The binder covers a patch of β-strands and adjoining loops on protein NATD1 from Euechinoidea, a surface where leucines lie among charged and polar side chains. It is a nanobody (VHH), and each step tests one mutation against the baseline, the best design up to that point. All structures and effects on binding described here are inferred by computation, and none has been measured.

Target sequence: MFTARSICRLVSFQQIRQLNVTGGMASSKKNDLEVNHSLDRQEFFIELDPPDRGVLDYDLLSDGTVDMHHTGVPTSYRGRGIAGQLAKAAFSHFTSERTKMLLTCTYLQKYYKDHPDASPPDLITLPS

Starting nanobody: QLQLVESGGGLVQAGGSLRLSCTASGFTLRMGWFRQGPGKEREFVASINDNGGGVYYADSVKGRFTISRDNAKNTLYLQMNSLKSEDTAVYYCAAVSERRRIAIDLPDDYDYWGKGTRVTVSS

A model of the two together, with the target as the first chain:
């Protein structure tokens, strides 16, 4: 049974088969990680060594706000800036749309505190 | 087809507590609770996705209600504390069984519905 509160924590992921088509992808072995965005899954993700993935999950609300509620990076990949790359991509995407963002994920609350230029503050809501 | 059956409704005094259950007959992804008070439209109460994350509450119930689910039992719960007369409503369980883009607080985006269980909060 899960708790009622939205909880943002890092978790390990099992193997996921995926295909993602993004224009302009350079050969991916160097130092850039490609952040992909699935609208149907409401998820930003980075493919790592299979089956591992970094993810940032959000839910859509009827007023157009997104609740960014989960960021997950496998334990063996922490400390490499993966969660930060997910956060940067998500904030950039929703800011460009002027979509309001509710930050229920505690990692993302800290990220915004540390990077206040990631979004204009009129787009950000912190839970009480 | 997927069936949702609510239970646990009843009469309770203001300030009291009640726990609703909803048993699903098959696979579900996001599930939620909605309610319809007398003379009102159906309104969102809370939702939770299949892994127990993505929990969201309507402002009117935040801090008083707790949504949870037990996937081994295919059962969704709503723990309702500090009940008020304005919580009087028929409570409906709703679910989505296919991954797709939905607004989690919009009734029209949920595919499957229970028949509801009545909660009456007396003063």
């Amino acid at each position: 049974m899960f708790t009622a509160r939205s909880i943002c924590r890092l978790v390990s992921f099992q193997q996921i088969r995926q295909l993602n088509v993004t224009g302009g992808m350079a050969s991916s072995k160097k130092n850039d990680l490609e952040v992909n965005h699935s609208l149907d899954r409401q998820e930003f993700f980075i493919e790592l060594d299979p089956p591992d993935r970094g993810v940032l999950d959000y839910d859509l609300l009827s007023d157009g706000t997104v609740d960014m509620h989960h960021t997950g990076v496998p334990t063996s990949y922490r400390g490499r800036g993966i969660a930060g790359q997910l956060a940067k991509a998500a904030f950039s995407h929703f800011t460009s749309e002027r979509t309001k963002m509710l930050l229920t994920c505690t990692y993302l609350q800290k990220y915004y505190k540390d990077h206040p230029d990631a979004s204009p503050p009129d787009l950000i809501t912190l839970p009480s | 087809q997927l069936q949702l059956v609510e239970s646990g409704g009843g009469l309770v005094q203001a300030g009291g507590s009640l726990r609703l259950s909803c048993t699903a007959s098959g696979f579900t992804l996001r599930m939620g609770w909605f309610r319809q008070g007398p003379g009102k439209e159906r309104e969102f109460v809370a939702s939770i996705n299949d892994n127990g994350g993505g929990v969201y509450y309507a402002d009117s119930v935040k801090g008083r209600f707790t949504i949870s689910r037990d996937n081994a039992k295919n059962t969704l719960y709503l723990q309702m504390n500090s009940l008020k007369s304005e919580d009087t409503a028929v409570y409906y369980c709703a679910a989505v069984s296919e991954r797709r883009r939905i607004a989690i607080d919009l009734p029209d985006d949920y595919d499957y519905w229970g028949k509801g269980t009545r909660v009456t909060v007396s003063s």

Residues are numbered sequentially along each chain, without an antibody numbering scheme, and mutations are always in the binder. In the starting model, binder residues I102 to L106, in the CDR3 loop, lie against target Q42 and the target segment from D59 to S62. Binder R30 forms a salt bridge with target D59, and binder G54 to Y56 add contacts from the CDR2 region.

## Step 1: D105S

D105S ranks far worse than the starting design. The aspartate rests against target L61 and S62 and hydrogen-bonds to both the backbone and the side chain of S62. With serine, the model cannot place the binder reliably, perhaps because the shorter, neutral side chain cannot reproduce those bonds.

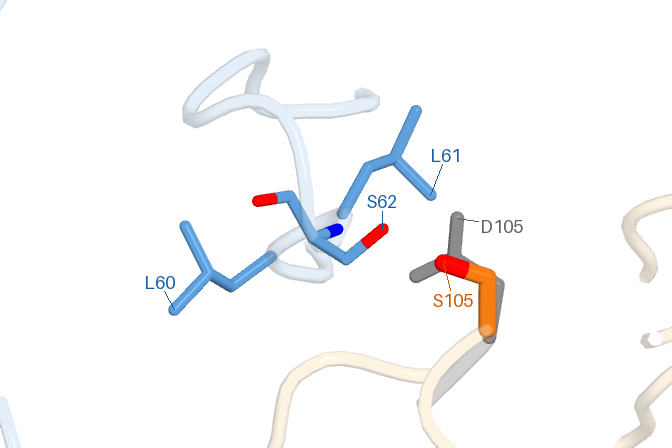
D105S is overlaid on the earlier pose, with the old side chain in gray, the new one in orange and target L60, L61 and S62 in blue. These views use one predicted model apiece and draw its polar contacts as dashes; the text follows the consensus of the predictions, so the two can differ.

## Step 2: R100Q

R100Q is predicted to weaken binding. The arginine only grazes target D40 and Q42, yet the variant has no dependable docking position. Losing a positive charge near D40 may matter, although such light contacts explain little.

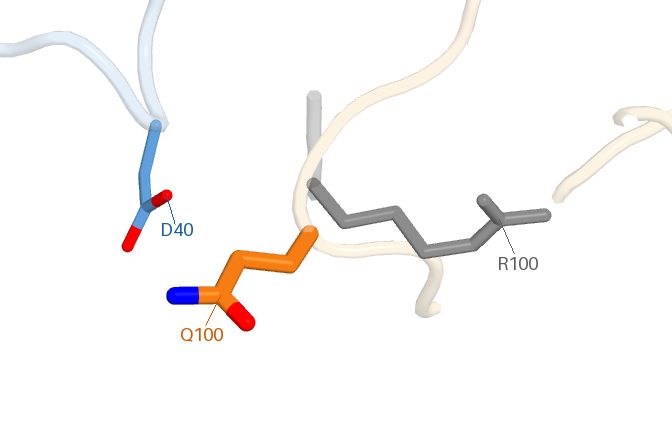
R100Q is shown on the earlier pose beside target D40.

## Step 3: G53V

With G53V, predicted binding is stronger, and the variant becomes the baseline. The glycine has no consistent contact, whereas valine sits against target S6 and H70, and the binder shifts its position. A small nonpolar side chain plausibly adds packing that glycine cannot supply at this CDR2 site.

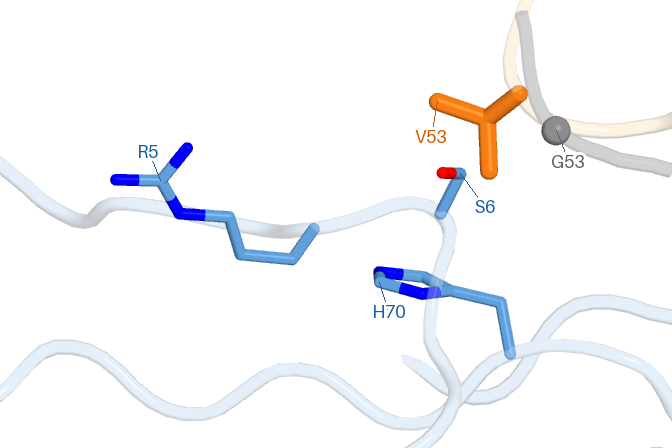
G53V is shown with target R5, S6 and H70.

## Step 4: N51S

N51S ranks better and is carried forward alongside G53V. Neither asparagine nor serine keeps steady contact with the target, so the contacts do not explain the gain. An effect on the shape of CDR2 is possible.

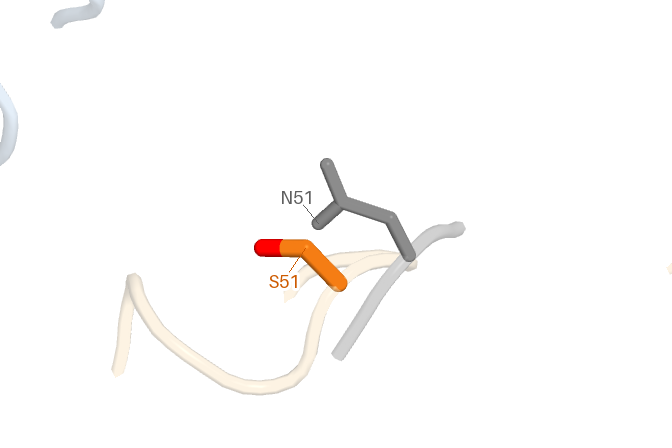
N51S is shown with no target residue near enough to draw.

## Step 5: I104F

Predicted affinity is much lower with I104F. The isoleucine lies against target D59 and L61 while its backbone hydrogen-bonds to that of target L60. Phenylalanine leaves the binding geometry uncertain, which suggests that its ring fits poorly where the two backbones must approach closely.

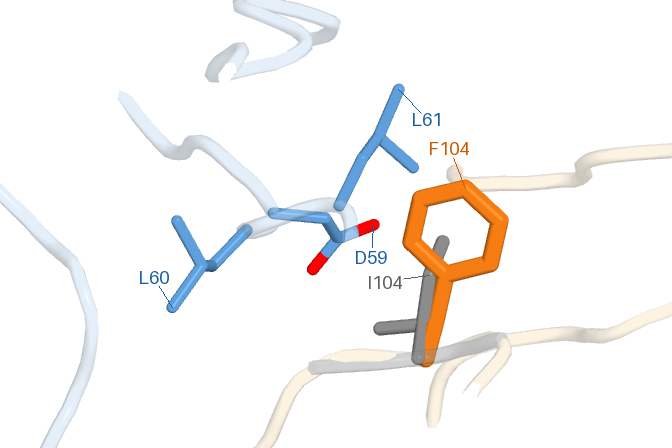
I104F is overlaid on the earlier pose with target D59, L60 and L61.

## Step 6: D105Y

By the model, the D105Y variant is far less likely to bind. No reliable complex emerges to replace the one in which aspartate bonds to target S62. Tyrosine can form hydrogen bonds too, but its bulky ring probably carries the hydroxyl beyond the useful position.

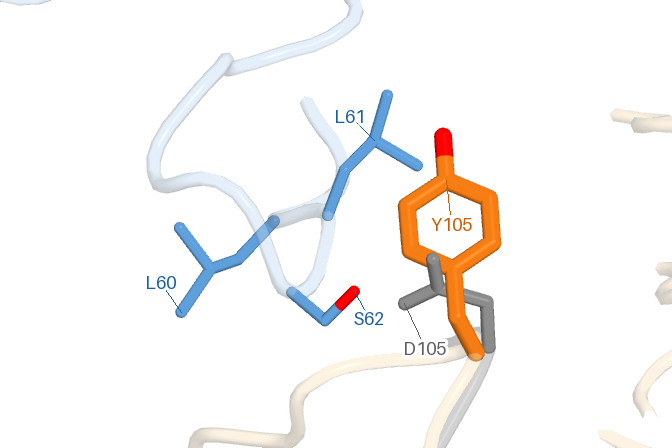
D105Y is placed on the earlier pose beside target L60, L61 and S62.

## Step 7: V55N

V55N ranks worse than the baseline. In the current pose, valine just brushes target D67, and asparagine has no lasting contact. So small a difference hardly accounts for the result, though the branched valine may help to shape its own loop.

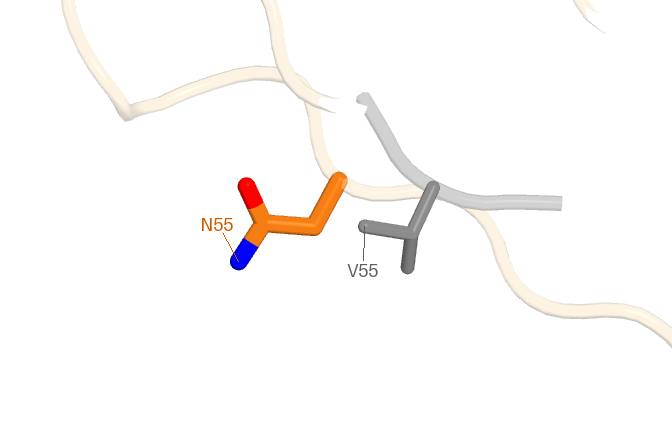
V55N is shown without target residues, as none is close enough.

## Step 8: R101K

R101K is predicted to weaken binding greatly. The arginine leans on target L60, while the lysine variant cannot be docked with confidence. Both are positively charged, so the reach or flat guanidinium group of arginine seems to matter.

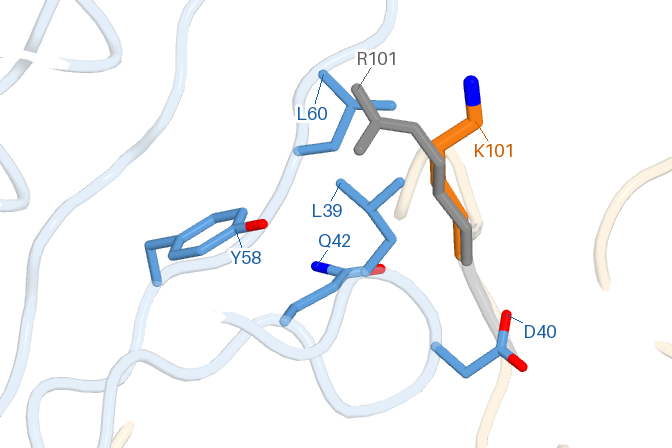
R101K is overlaid on the earlier pose among target L39, D40, Q42, Y58 and L60.

## Step 9: I102F

Predicted binding is far weaker with I102F. The baseline has a backbone hydrogen bond from this residue to target Q42, and the variant has no trustworthy pose. Phenylalanine retains the same backbone groups, so its bulk may act indirectly by disturbing the loop.

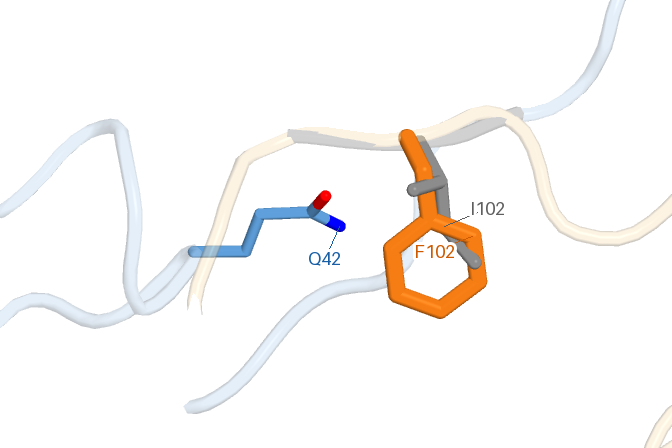
I102F is shown on the earlier pose next to target Q42.

## Step 10: A103R

A103R ranks far worse. Alanine contacts target S62, whereas arginine spreads across target L60, L61 and S62. The wider contact does not explain the decline, but fitting a long, charged side chain against this leucine-bearing segment may cost more than it returns.

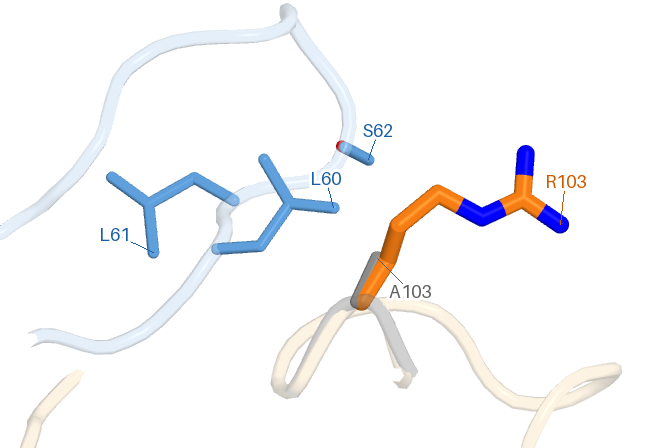
A103R is shown with target L60, L61 and S62, the old binder overlaid on the new pose.

## Step 11: L29Y

With L29Y, predicted affinity is much higher, and the mutation joins the baseline. Leucine has no steady contact, and tyrosine only skims target D59. The larger changes occur in CDR3, where binder R99 gains salt bridges with target E43 and D57 and a hydrogen bond to the backbone of target R41, while binder R101 stops resting on target L60. The benefit of this CDR1 mutation therefore appears indirect, possibly arising because the ring helps to position CDR3.

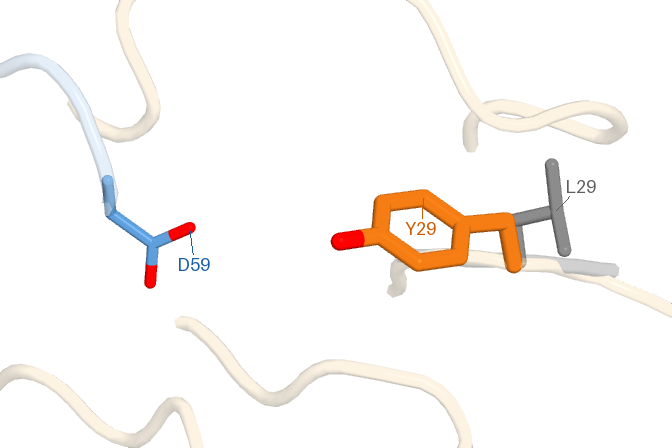
L29Y is shown near target D59, with the old binder overlaid on the new pose.

## Step 12: R99N

R99N makes binding far less likely, by the model. Arginine bridges to target E43 and D57 and both lies against and hydrogen-bonds to target R41, despite their like charges. Asparagine manages only glancing contact with target D40 and R41. The backbone hydrogen bonds from binder R101 to target D40 and from binder I102 to target Q42 also disappear, suggesting that R99 anchors the neighboring stretch of loop.

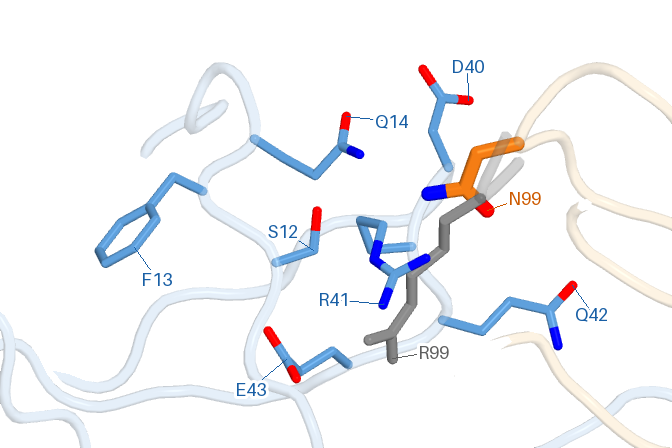
R99N is shown with target S12 to Q14 and D40 to E43.

## Step 13: D105S

On the current baseline, D105S again ranks far worse. Aspartate still holds target S62 through hydrogen bonds, and serine again leaves the binder's placement uncertain. The mutations carried forward evidently do not compensate for this loss.

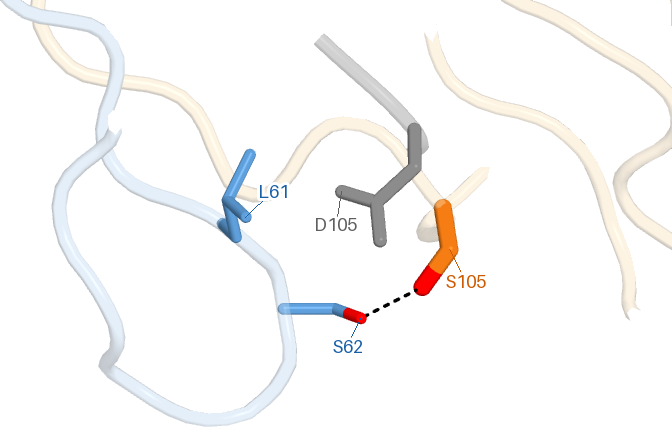
D105S is shown with target L61 and S62.

## Step 14: I104P

I104P is predicted to weaken binding sharply, and no convincing complex results. Proline lacks an amide hydrogen and restricts the backbone, so it could disrupt both the backbone pairing with target L60 and the packing that isoleucine provides against target D59 and L61.

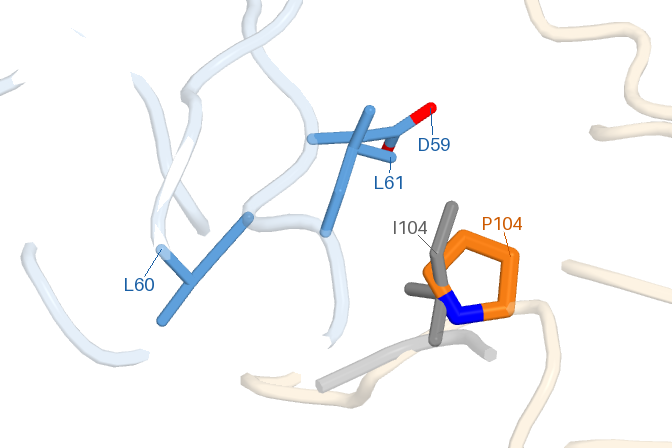
I104P is shown beside target D59, L60 and L61.

## Step 15: D105H

Predicted binding is much weaker with D105H. The aspartate's contacts with target L61 and S62 give way to an unresolved pose. Serine, tyrosine and histidine differ widely in size yet fare alike, which points to a need for the compact carboxylate itself.

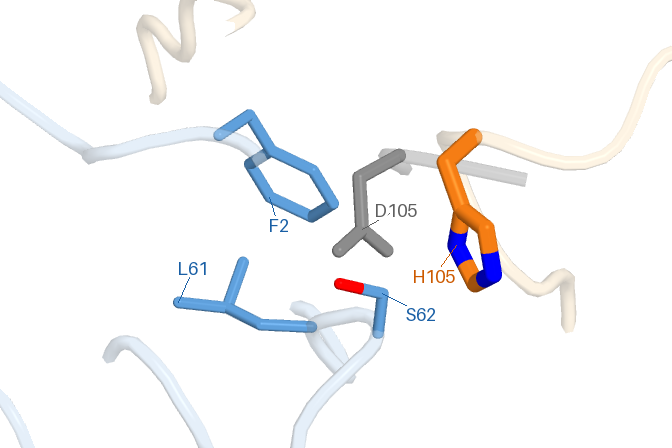
D105H is shown with target F2, L61 and S62.

## Step 16: R30H

R30H gives much lower predicted affinity. The salt bridge with target D59 dwindles to a marginal contact, and binder R101 loses its packing against target Q42. Histidine is shorter and mostly uncharged at neutral pH, which likely makes it a poor partner for the aspartate.

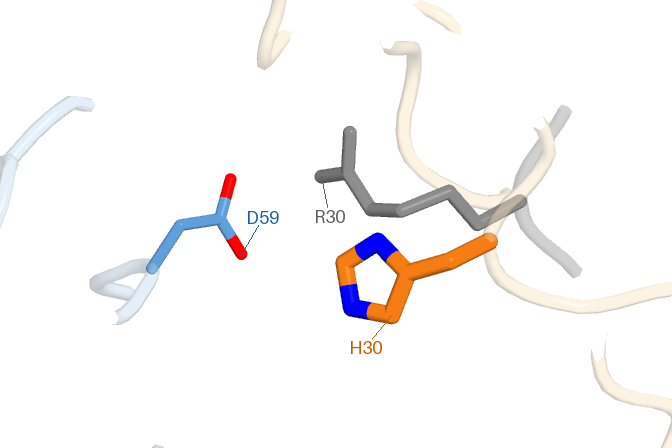
R30H is shown next to target D59.

## Step 17: D50R

D50R ranks worse. Neither residue contacts the target consistently, so the interface offers no direct explanation. The charge reversal might instead alter interactions within the nanobody.

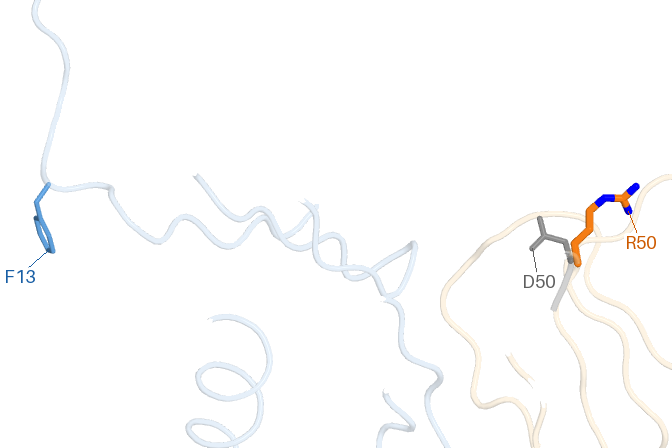
D50R is shown with target F13.

## Step 18: G54D

The G54D variant is far less likely to bind, by the model. Glycine lightly touches target D59 and H69, whereas aspartate yields no reliable arrangement. An added carboxylate may be repelled by D59, or the loop may need the small size and flexibility of glycine.

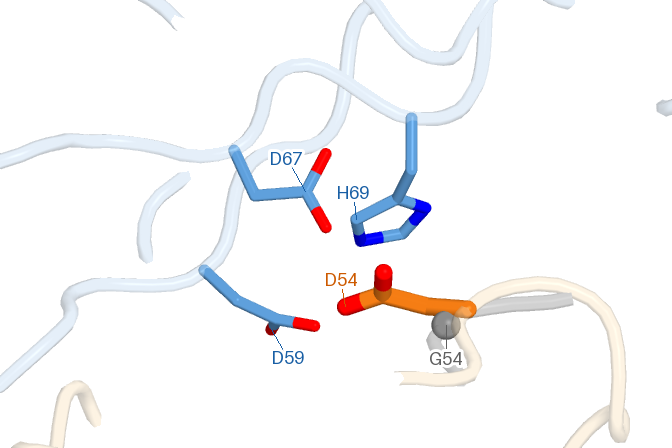
G54D is overlaid on the earlier pose with target D59, D67 and H69.

## The final design and what the predictions favor

The best design overall is L29Y+N51S+G53V, which ranks far better than the start and has a confidently predicted interface.

Final nanobody: QLQLVESGGGLVQAGGSLRLSCTASGFTYRMGWFRQGPGKEREFVASINDSGVGVYYADSVKGRFTISRDNAKNTLYLQMNSLKSEDTAVYYCAAVSERRRIAIDLPDDYDYWGKGTRVTVSS

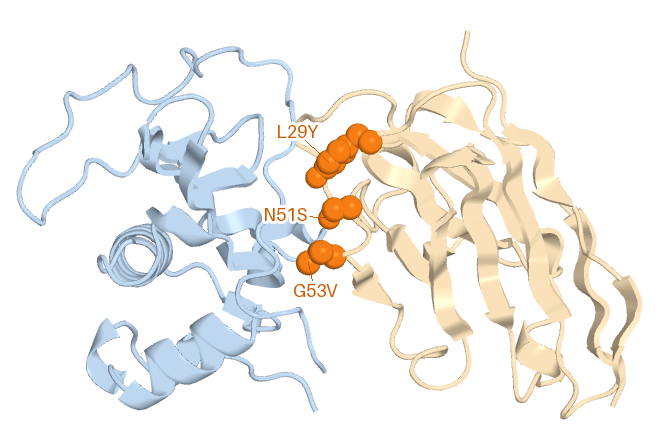
The whole final complex is shown with the target in pale blue, the binder in pale orange and side chains that differ from the start as orange spheres.

The predictions favor an interface carried mainly by CDR3. Binder I104 supplies aliphatic packing and pairs its backbone with target L60, while binder D105 hydrogen-bonds to target S62, against which binder A103 and L106 also rest. Binder R101 and I102 make backbone hydrogen bonds to target D40 and Q42, respectively. The acidic strand residues are best met by arginines, with binder R30 facing target D59 and binder R99 reaching target E43 and D57.

Around this core, binder V53 lies against target H70 and binder Y56 against target L61 and L102. The model also prefers binder Y29, D50, S51, V55 and R100 to the alternatives tried, although they make little or no direct contact. It disfavors aromatic rings at binder positions 102, 104 and 105, proline at 104, serine at 105, a long charged side chain at 103 and an acid at 54. It also disfavors shorter replacements for the interface arginines, even when the charge is kept, as with lysine at 101.